A phenylalanine, the last residue of the target sequence, offers its aromatic ring at a site that also includes a short hydrophobic stretch of strand, a tyrosine and a histidine. The target is the PH domain of sterol 3-beta-glucosyltransferase from Glomerella lagenarium, and the binder is a nanobody (VHH), numbered sequentially along its chain.

Target sequence: EVVKSGYLSKSGKRNPKYNRYWFRLKGDVLSYFKDPSNVYFPSGQIDLRYGISASVTDKKDGLNFTVVTHHRTYHFRADSAPSAKEWVKSLQRVIF

Starting nanobody: QWQLVESGGGLVQAGGSLRLSCTASGFTFSAAIMGWYRQTAGNEREWVALILPSGRTNYADSVKGRFTISRDNAKNTVYLQMNSLKPEDTAVYYCTAILLDADGAITNTYWGQGTPVTVSS

Folding the sequences together gives this model.
Amino acid sequence: EVVKSGYLSKSGKRNPKYNRYWFRLKGDVLSYFKDPSNVYFPSGQIDLRYGISASVTDKKDGLNFTVVTHHRTYHFRADSAPSAKEWVKSLQRVIF
Amino acid sequence: QWQLVESGGGLVQAGGSLRLSCTASGFTFSAAIMGWYRQTAGNEREWVALILPSGRTNYADSVKGRFTISRDNAKNTVYLQMNSLKPEDTAVYYCTAILLDADGAITNTYWGQGTPVTVSS
């Protein structure tokens, strides 16, 4: 079942430029897409079964958060501080 | 000052078993994510298994079904039961502790000194 969905910006693996995607958290997988109309062709997936932590990282405006997995640290930026906190809470429920 | 002391490594024939132990001190063991990484000569350390304070476990694909991680919070000890060992499991195995703050952020990652495991044909 879909736990949470919405737009977030995410930095790339090799390139730190943030790109905006539609994210969908379902079960243990956080999938992301160019937009919600293209859910058949995800741009990527993050398997939270391998998750270690999720936390807000930007104390100044509270928009940035990270998800740390065994393979990679993922960097996200939400549209608002409440949105960042809500995303982190949802991700922590899956990881912890 | 914190410590992680590994034991249980050694030489074993392919198909055999070993049980690694890691006893921790100097931090709140029950609140830490505990685990094992391994390293072969000339390569980076690779994740093997982690166990969260909740008891949830995760494993590298190469060891699933053969290795089991467990913890005993009363003894501040994490274990790795390694069954059906293969020569490619030959590595130095490192105990790892990952500490989190109240907000869920990683504050520290501690590494043991390592215990060598050799699996012969």

All structures and effects described here are computed, from an assessment of the modelled interface, and none is measured.

In the starting complex, binder I33, L50, I98 and I106 gather around target I52, while binder L52 and L100 rest against target F96. Framework W47 lies against target Y50 and H70, and both it and binder N58 hydrogen-bond to the histidine. Each mutant is compared with the parent sequence, meaning the best design up to that point.

## A105L

Predicted binding is weaker with A105L. This CDR3 alanine only grazes target S55, and with leucine the nanobody cannot be placed reliably on the target. There may be too little room for a larger side chain.

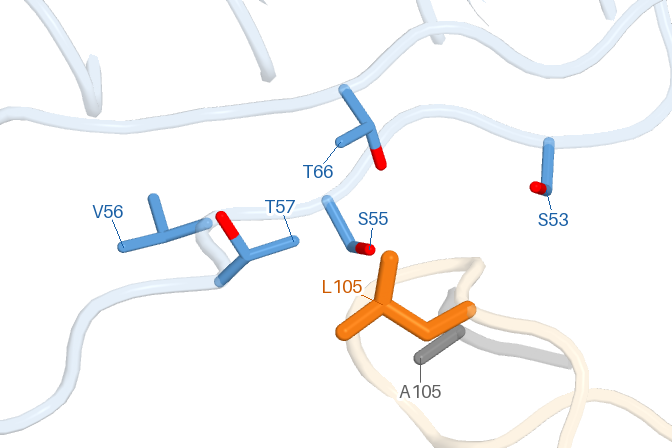
A105L overlaid on the parent pose near target S53, S55 and T66, with the old side chain gray, the new one orange and target residues blue. Dashes in these pictures mark polar contacts in a single prediction; the text goes by what most predictions agree on, which may be fewer bonds.

## L52W+L99F

L52W+L99F leaves predicted binding about the same and is not kept. In CDR2, the leucine's close contact with target F96 gives way to glancing contacts between tryptophan and target G51, I52, I95 and F96, so extra bulk brings no firmer packing. CDR3 position 99 has no lasting contact in either form. Binder D61 replaces K64 as a hydrogen-bond partner of target Y50, and binder N58 loses its bond to target H70.

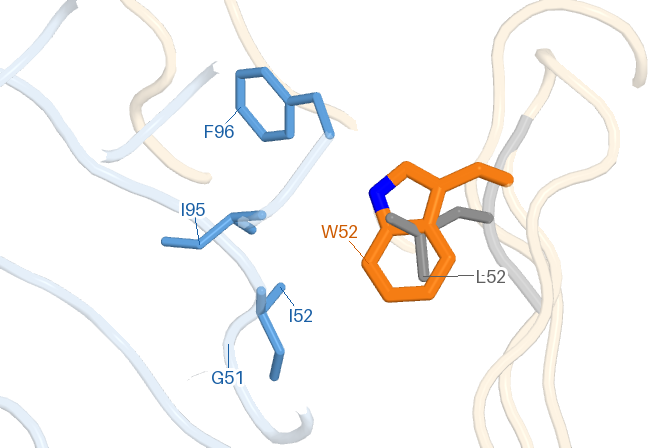
L52W beside target G51, I52, I95 and F96.

## L52S

L52S is computed to be unfavorable, and no dependable binding mode emerges. Serine is probably too short to cover the ring of target F96 as leucine does.

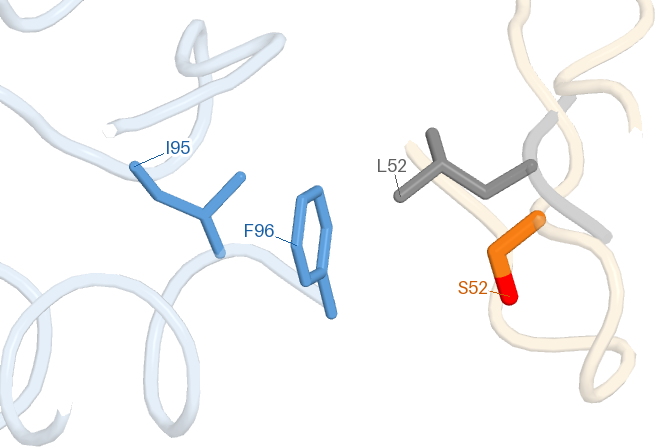
L52S with target I95 and F96.

## I33L+A105V

I33L+A105V gives a predicted loss. It reshapes the CDR1 side chain lying against target I52 and enlarges the CDR3 residue beside target S55. The mutant's placement is uncertain, and either change could be responsible.

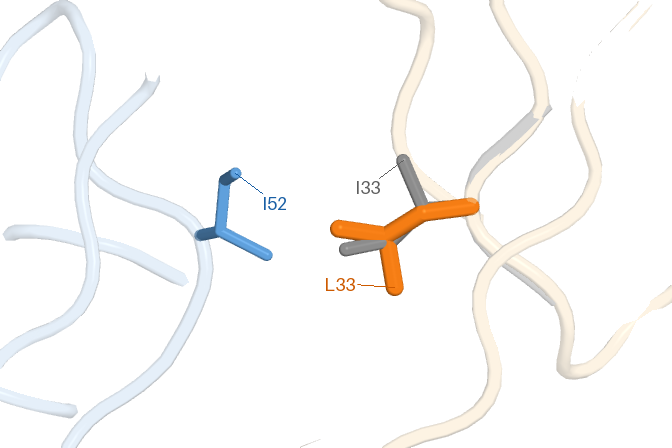
I33L overlaid on the parent pose next to target I52.

## A105L+I106P

With A105L+I106P, predicted binding weakens and the model settles on no clear complex. Binder I106 normally reaches from CDR3 to target I52 and V68, and proline would shorten that reach and constrain the backbone. Its share of the loss is unclear here, since A105L is unfavorable alone.

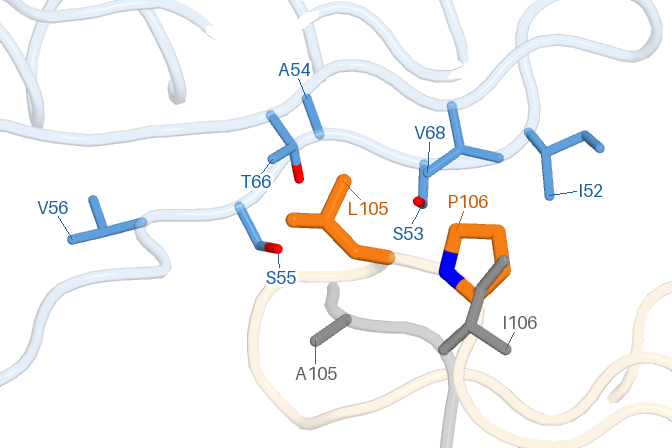
A105L+I106P overlaid on the parent pose, facing target I52, S55 and V68.

## L52D

L52D also produces a predicted loss, with no reliable bound structure. Aspartate puts a short, negatively charged side chain where leucine meets target F96, a likely mismatch with the nonpolar ring.

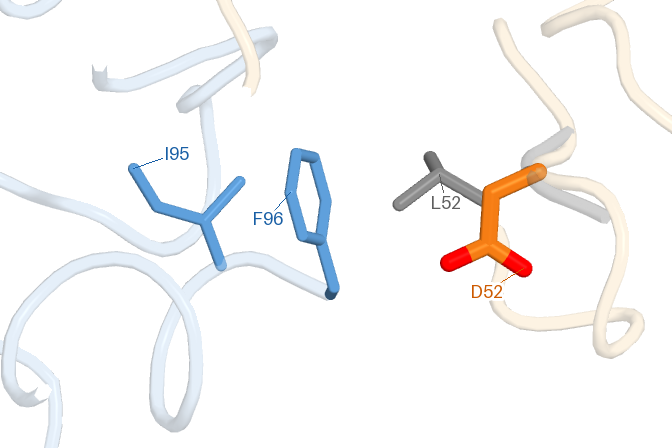
L52D overlaid on the parent pose by target I95 and F96.

## I98F

The CDR3 mutation I98F is computed to be unfavorable. The isoleucine sits against target I52, whereas the phenylalanine mutant has no well-defined position on the target. Both side chains are hydrophobic, which suggests that size and shape matter here.

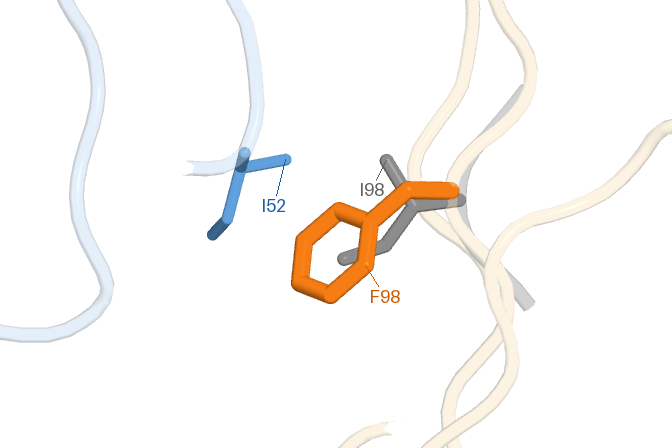
I98F next to target I52.

## Y59I+I106L

Y59I+I106L weakens predicted binding. Y59 in CDR2 only brushes target Y50, while binder I106 is seated on target I52 and V68. Altered branching at 106 could spoil that fit, but the mutant's geometry is uncertain and the two effects cannot be separated.

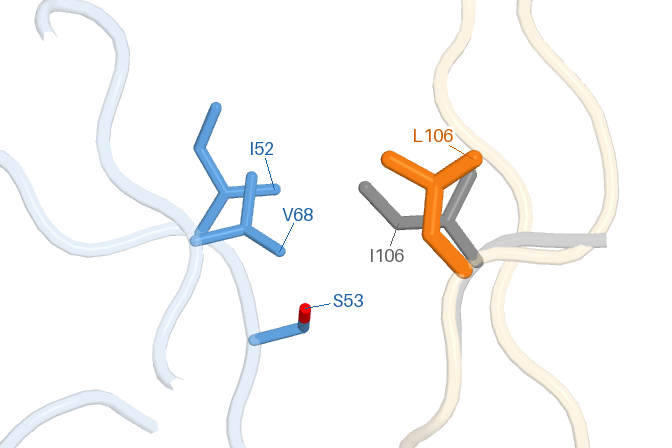
I106L with target I52, S53 and V68.

## I33T+Y59R

I33T+Y59R gives a predicted gain and becomes the parent sequence. Threonine gives up the CDR1 contact with target I52, the arginine skims target Y50 much as tyrosine did, and binder K64 loses its hydrogen bond to that same residue. These contacts do not explain the gain, and neither mutation can be credited alone.

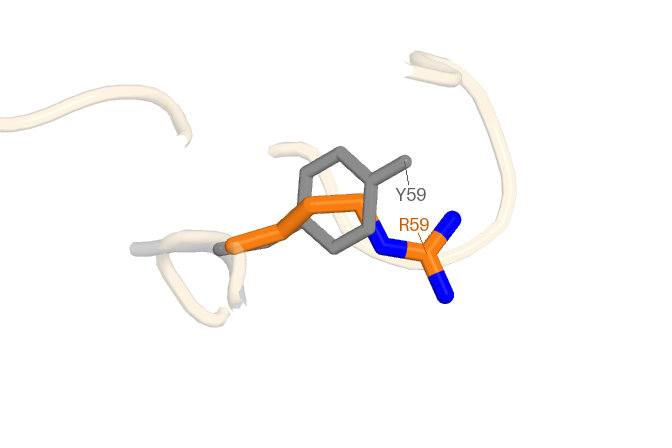
Y59R, with no target residue near enough to draw.

## S54G+I106G

Predicted binding is much weaker for S54G+I106G, which yields no trustworthy complex. S54 in CDR2 has only marginal contact with target F96, but binder I106 covers target I52, S53 and V68 in this parent. Removing that side chain plausibly leaves a gap, and both glycines may also loosen their loops.

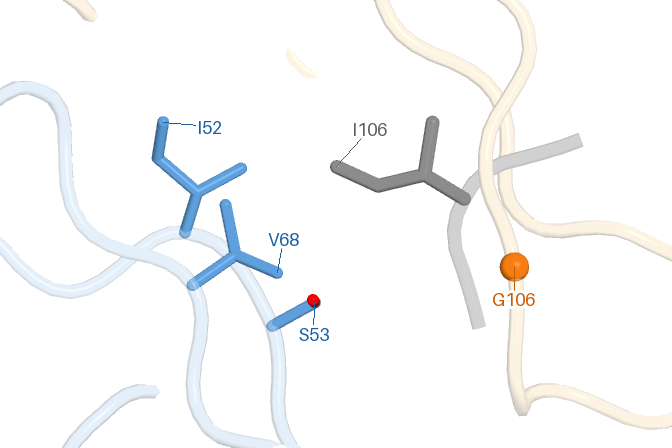
I106G overlaid on the parent pose, opposite target I52, S53 and V68.

## L52S+A105L

L52S+A105L is computed to be strongly unfavorable, and its binding mode is unresolved. It removes the leucine lying across target I95 and F96 and adds bulk beside target S55. Each mutation was a predicted loss in the starting design, so both may contribute.

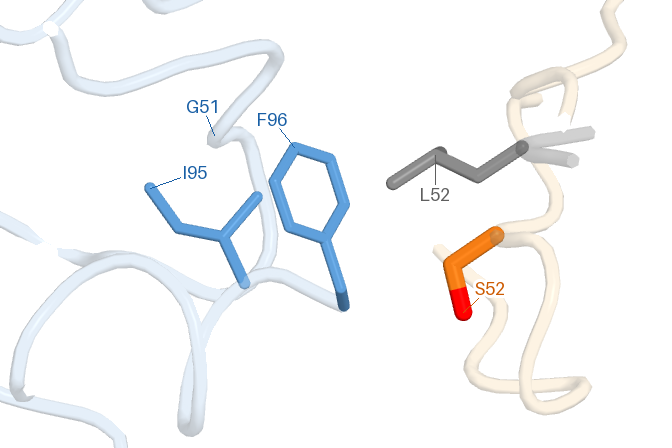
L52S near target G51, I95 and F96.

## R56I+D103Y

R56I+D103Y brings a large predicted loss. In the parent sequence, R56 of CDR2 forms a salt bridge with target D28, and D103 of CDR3 hydrogen-bonds through its backbone to target Q92. Isoleucine cannot keep the salt bridge, and tyrosine might shift the loop, but without a reliable model of the mutant the cause stays open.

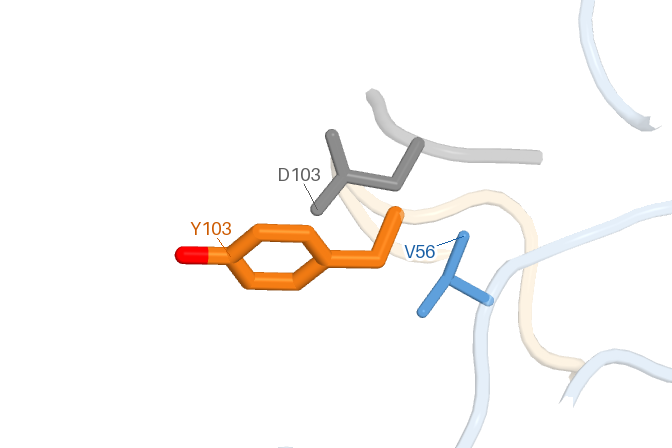
D103Y overlaid on the parent pose near target V56.

## A102P

A102P is computed to be roughly neutral and is not carried forward. Neither residue engages the target consistently, and this part of CDR3 appears to tolerate a stiffer backbone.

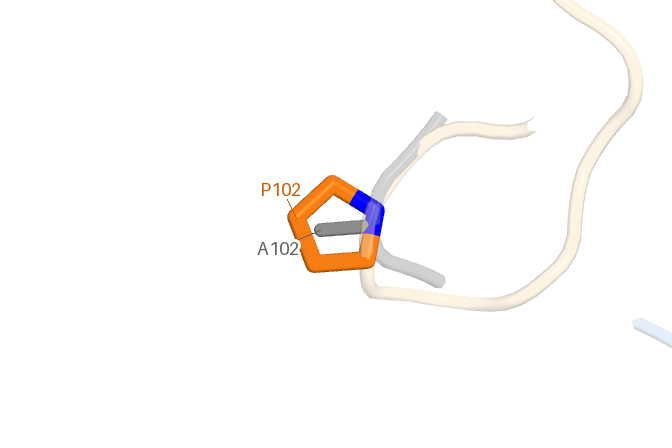
A102P, with no target residue within drawing distance.

## A105L with T33 and R59

Added to the current parent sequence, A105L makes predicted binding much weaker. Replacing the alanine next to target S55 again leaves the complex poorly defined. A loss in two backgrounds supports the idea that space here is limited.

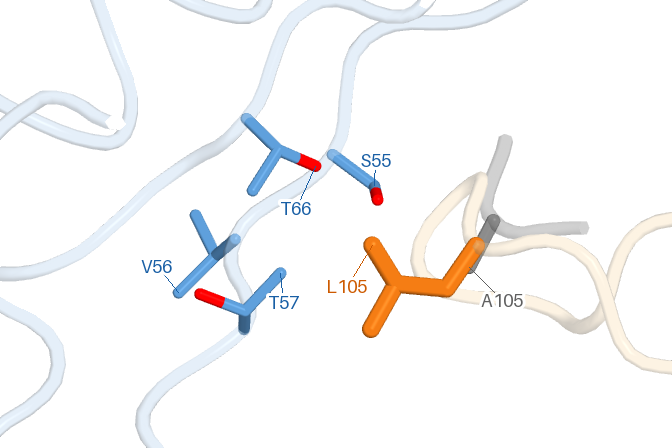
A105L overlaid on the parent pose beside target S55, V56, T57 and T66.

## T33I+L52R

Predicted binding is stronger with T33I+L52R, which becomes the parent sequence. Binder R52 keeps the leucine's contacts with target I95 and F96 and adds hydrogen bonds to the backbone of target G51 and I95. The restored I33 only grazes target I52. Binder L50 loses contact with target I52, and binder R56 loses its salt bridge to target D28.

Arginine seems suited to this spot because its long hydrocarbon stem can lie on nonpolar groups while its tip donates hydrogen bonds to backbone carbonyls. Serine and aspartate lack that reach, and tryptophan made only light contacts. This remains an inference, as L52R is not tested alone.

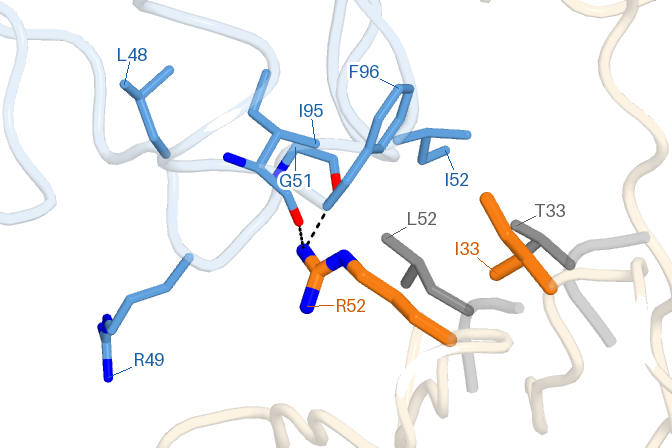
T33I+L52R with target R49, G51, I52, I95 and F96.

## I33N

I33N is computed to be favorable and joins R52 and R59 in the parent sequence. The slight contact with target I52 disappears, and asparagine makes no persistent contact of its own. Elsewhere, framework Y37 and W47 gain hydrogen bonds to target H70, and the backbone of binder D61 gains one to target Y50, while binder N58 loses its bond to the backbone of target R49. The benefit may therefore be indirect, through a change in how the framework sits on the target.

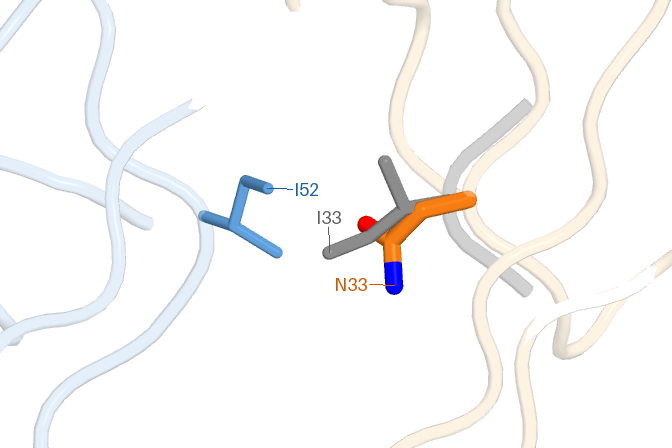
I33N beside target I52.

## I106P

I106P causes a large predicted loss, with no credible bound arrangement. Here the effect belongs to proline alone. It probably sacrifices the isoleucine's fit against target I52 and V68 and may distort CDR3 as well.

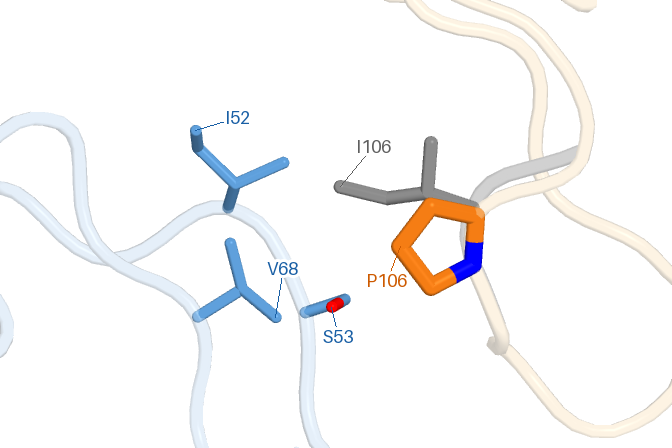
I106P facing target I52, S53 and V68.

## The resulting design

The best design carries I33N+L52R+Y59R. Its predicted binding is much stronger than that of the starting nanobody, although the interface is modelled with only moderate confidence.

Final sequence: QWQLVESGGGLVQAGGSLRLSCTASGFTFSAANMGWYRQTAGNEREWVALIRPSGRTNRADSVKGRFTISRDNAKNTVYLQMNSLKPEDTAVYYCTAILLDADGAITNTYWGQGTPVTVSS

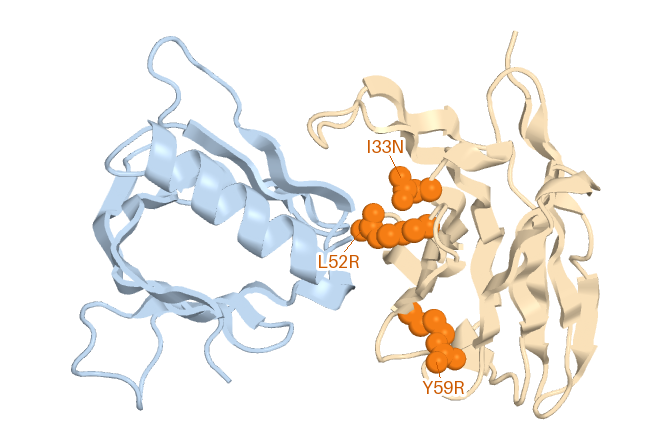
The final complex, with the target pale blue, the binder pale orange and the side chains of I33N+L52R+Y59R as orange spheres.

The predictions favor a binder that covers two hydrophobic patches and hydrogen-bonds around them. Target I52 and V68 are best served by isoleucine at binder 106, with I98 also meeting target I52. At target I95 and F96, the preferred residue at binder 52 is arginine, which both packs and bonds to the backbone of target G51, I52 and I95. Binder L100 and R56 add cover for target F96, and R56 bonds to the backbone of target V94 and F96.

The framework supplies further contacts, though no mutant probes them directly. Aromatic Y37 and W47 hydrogen-bond to target H70, and acidic D61 forms a salt bridge with target R49, which also lies near the like charge of binder K64.

The predictions also favor a small alanine at binder 105 and asparagine over isoleucine at 33, while the separate value of R59 is unknown. They argue against serine or aspartate at binder 52, phenylalanine at 98, leucine at 105 and proline at 106, a position where every mutant that replaces the isoleucine is computed to bind more weakly.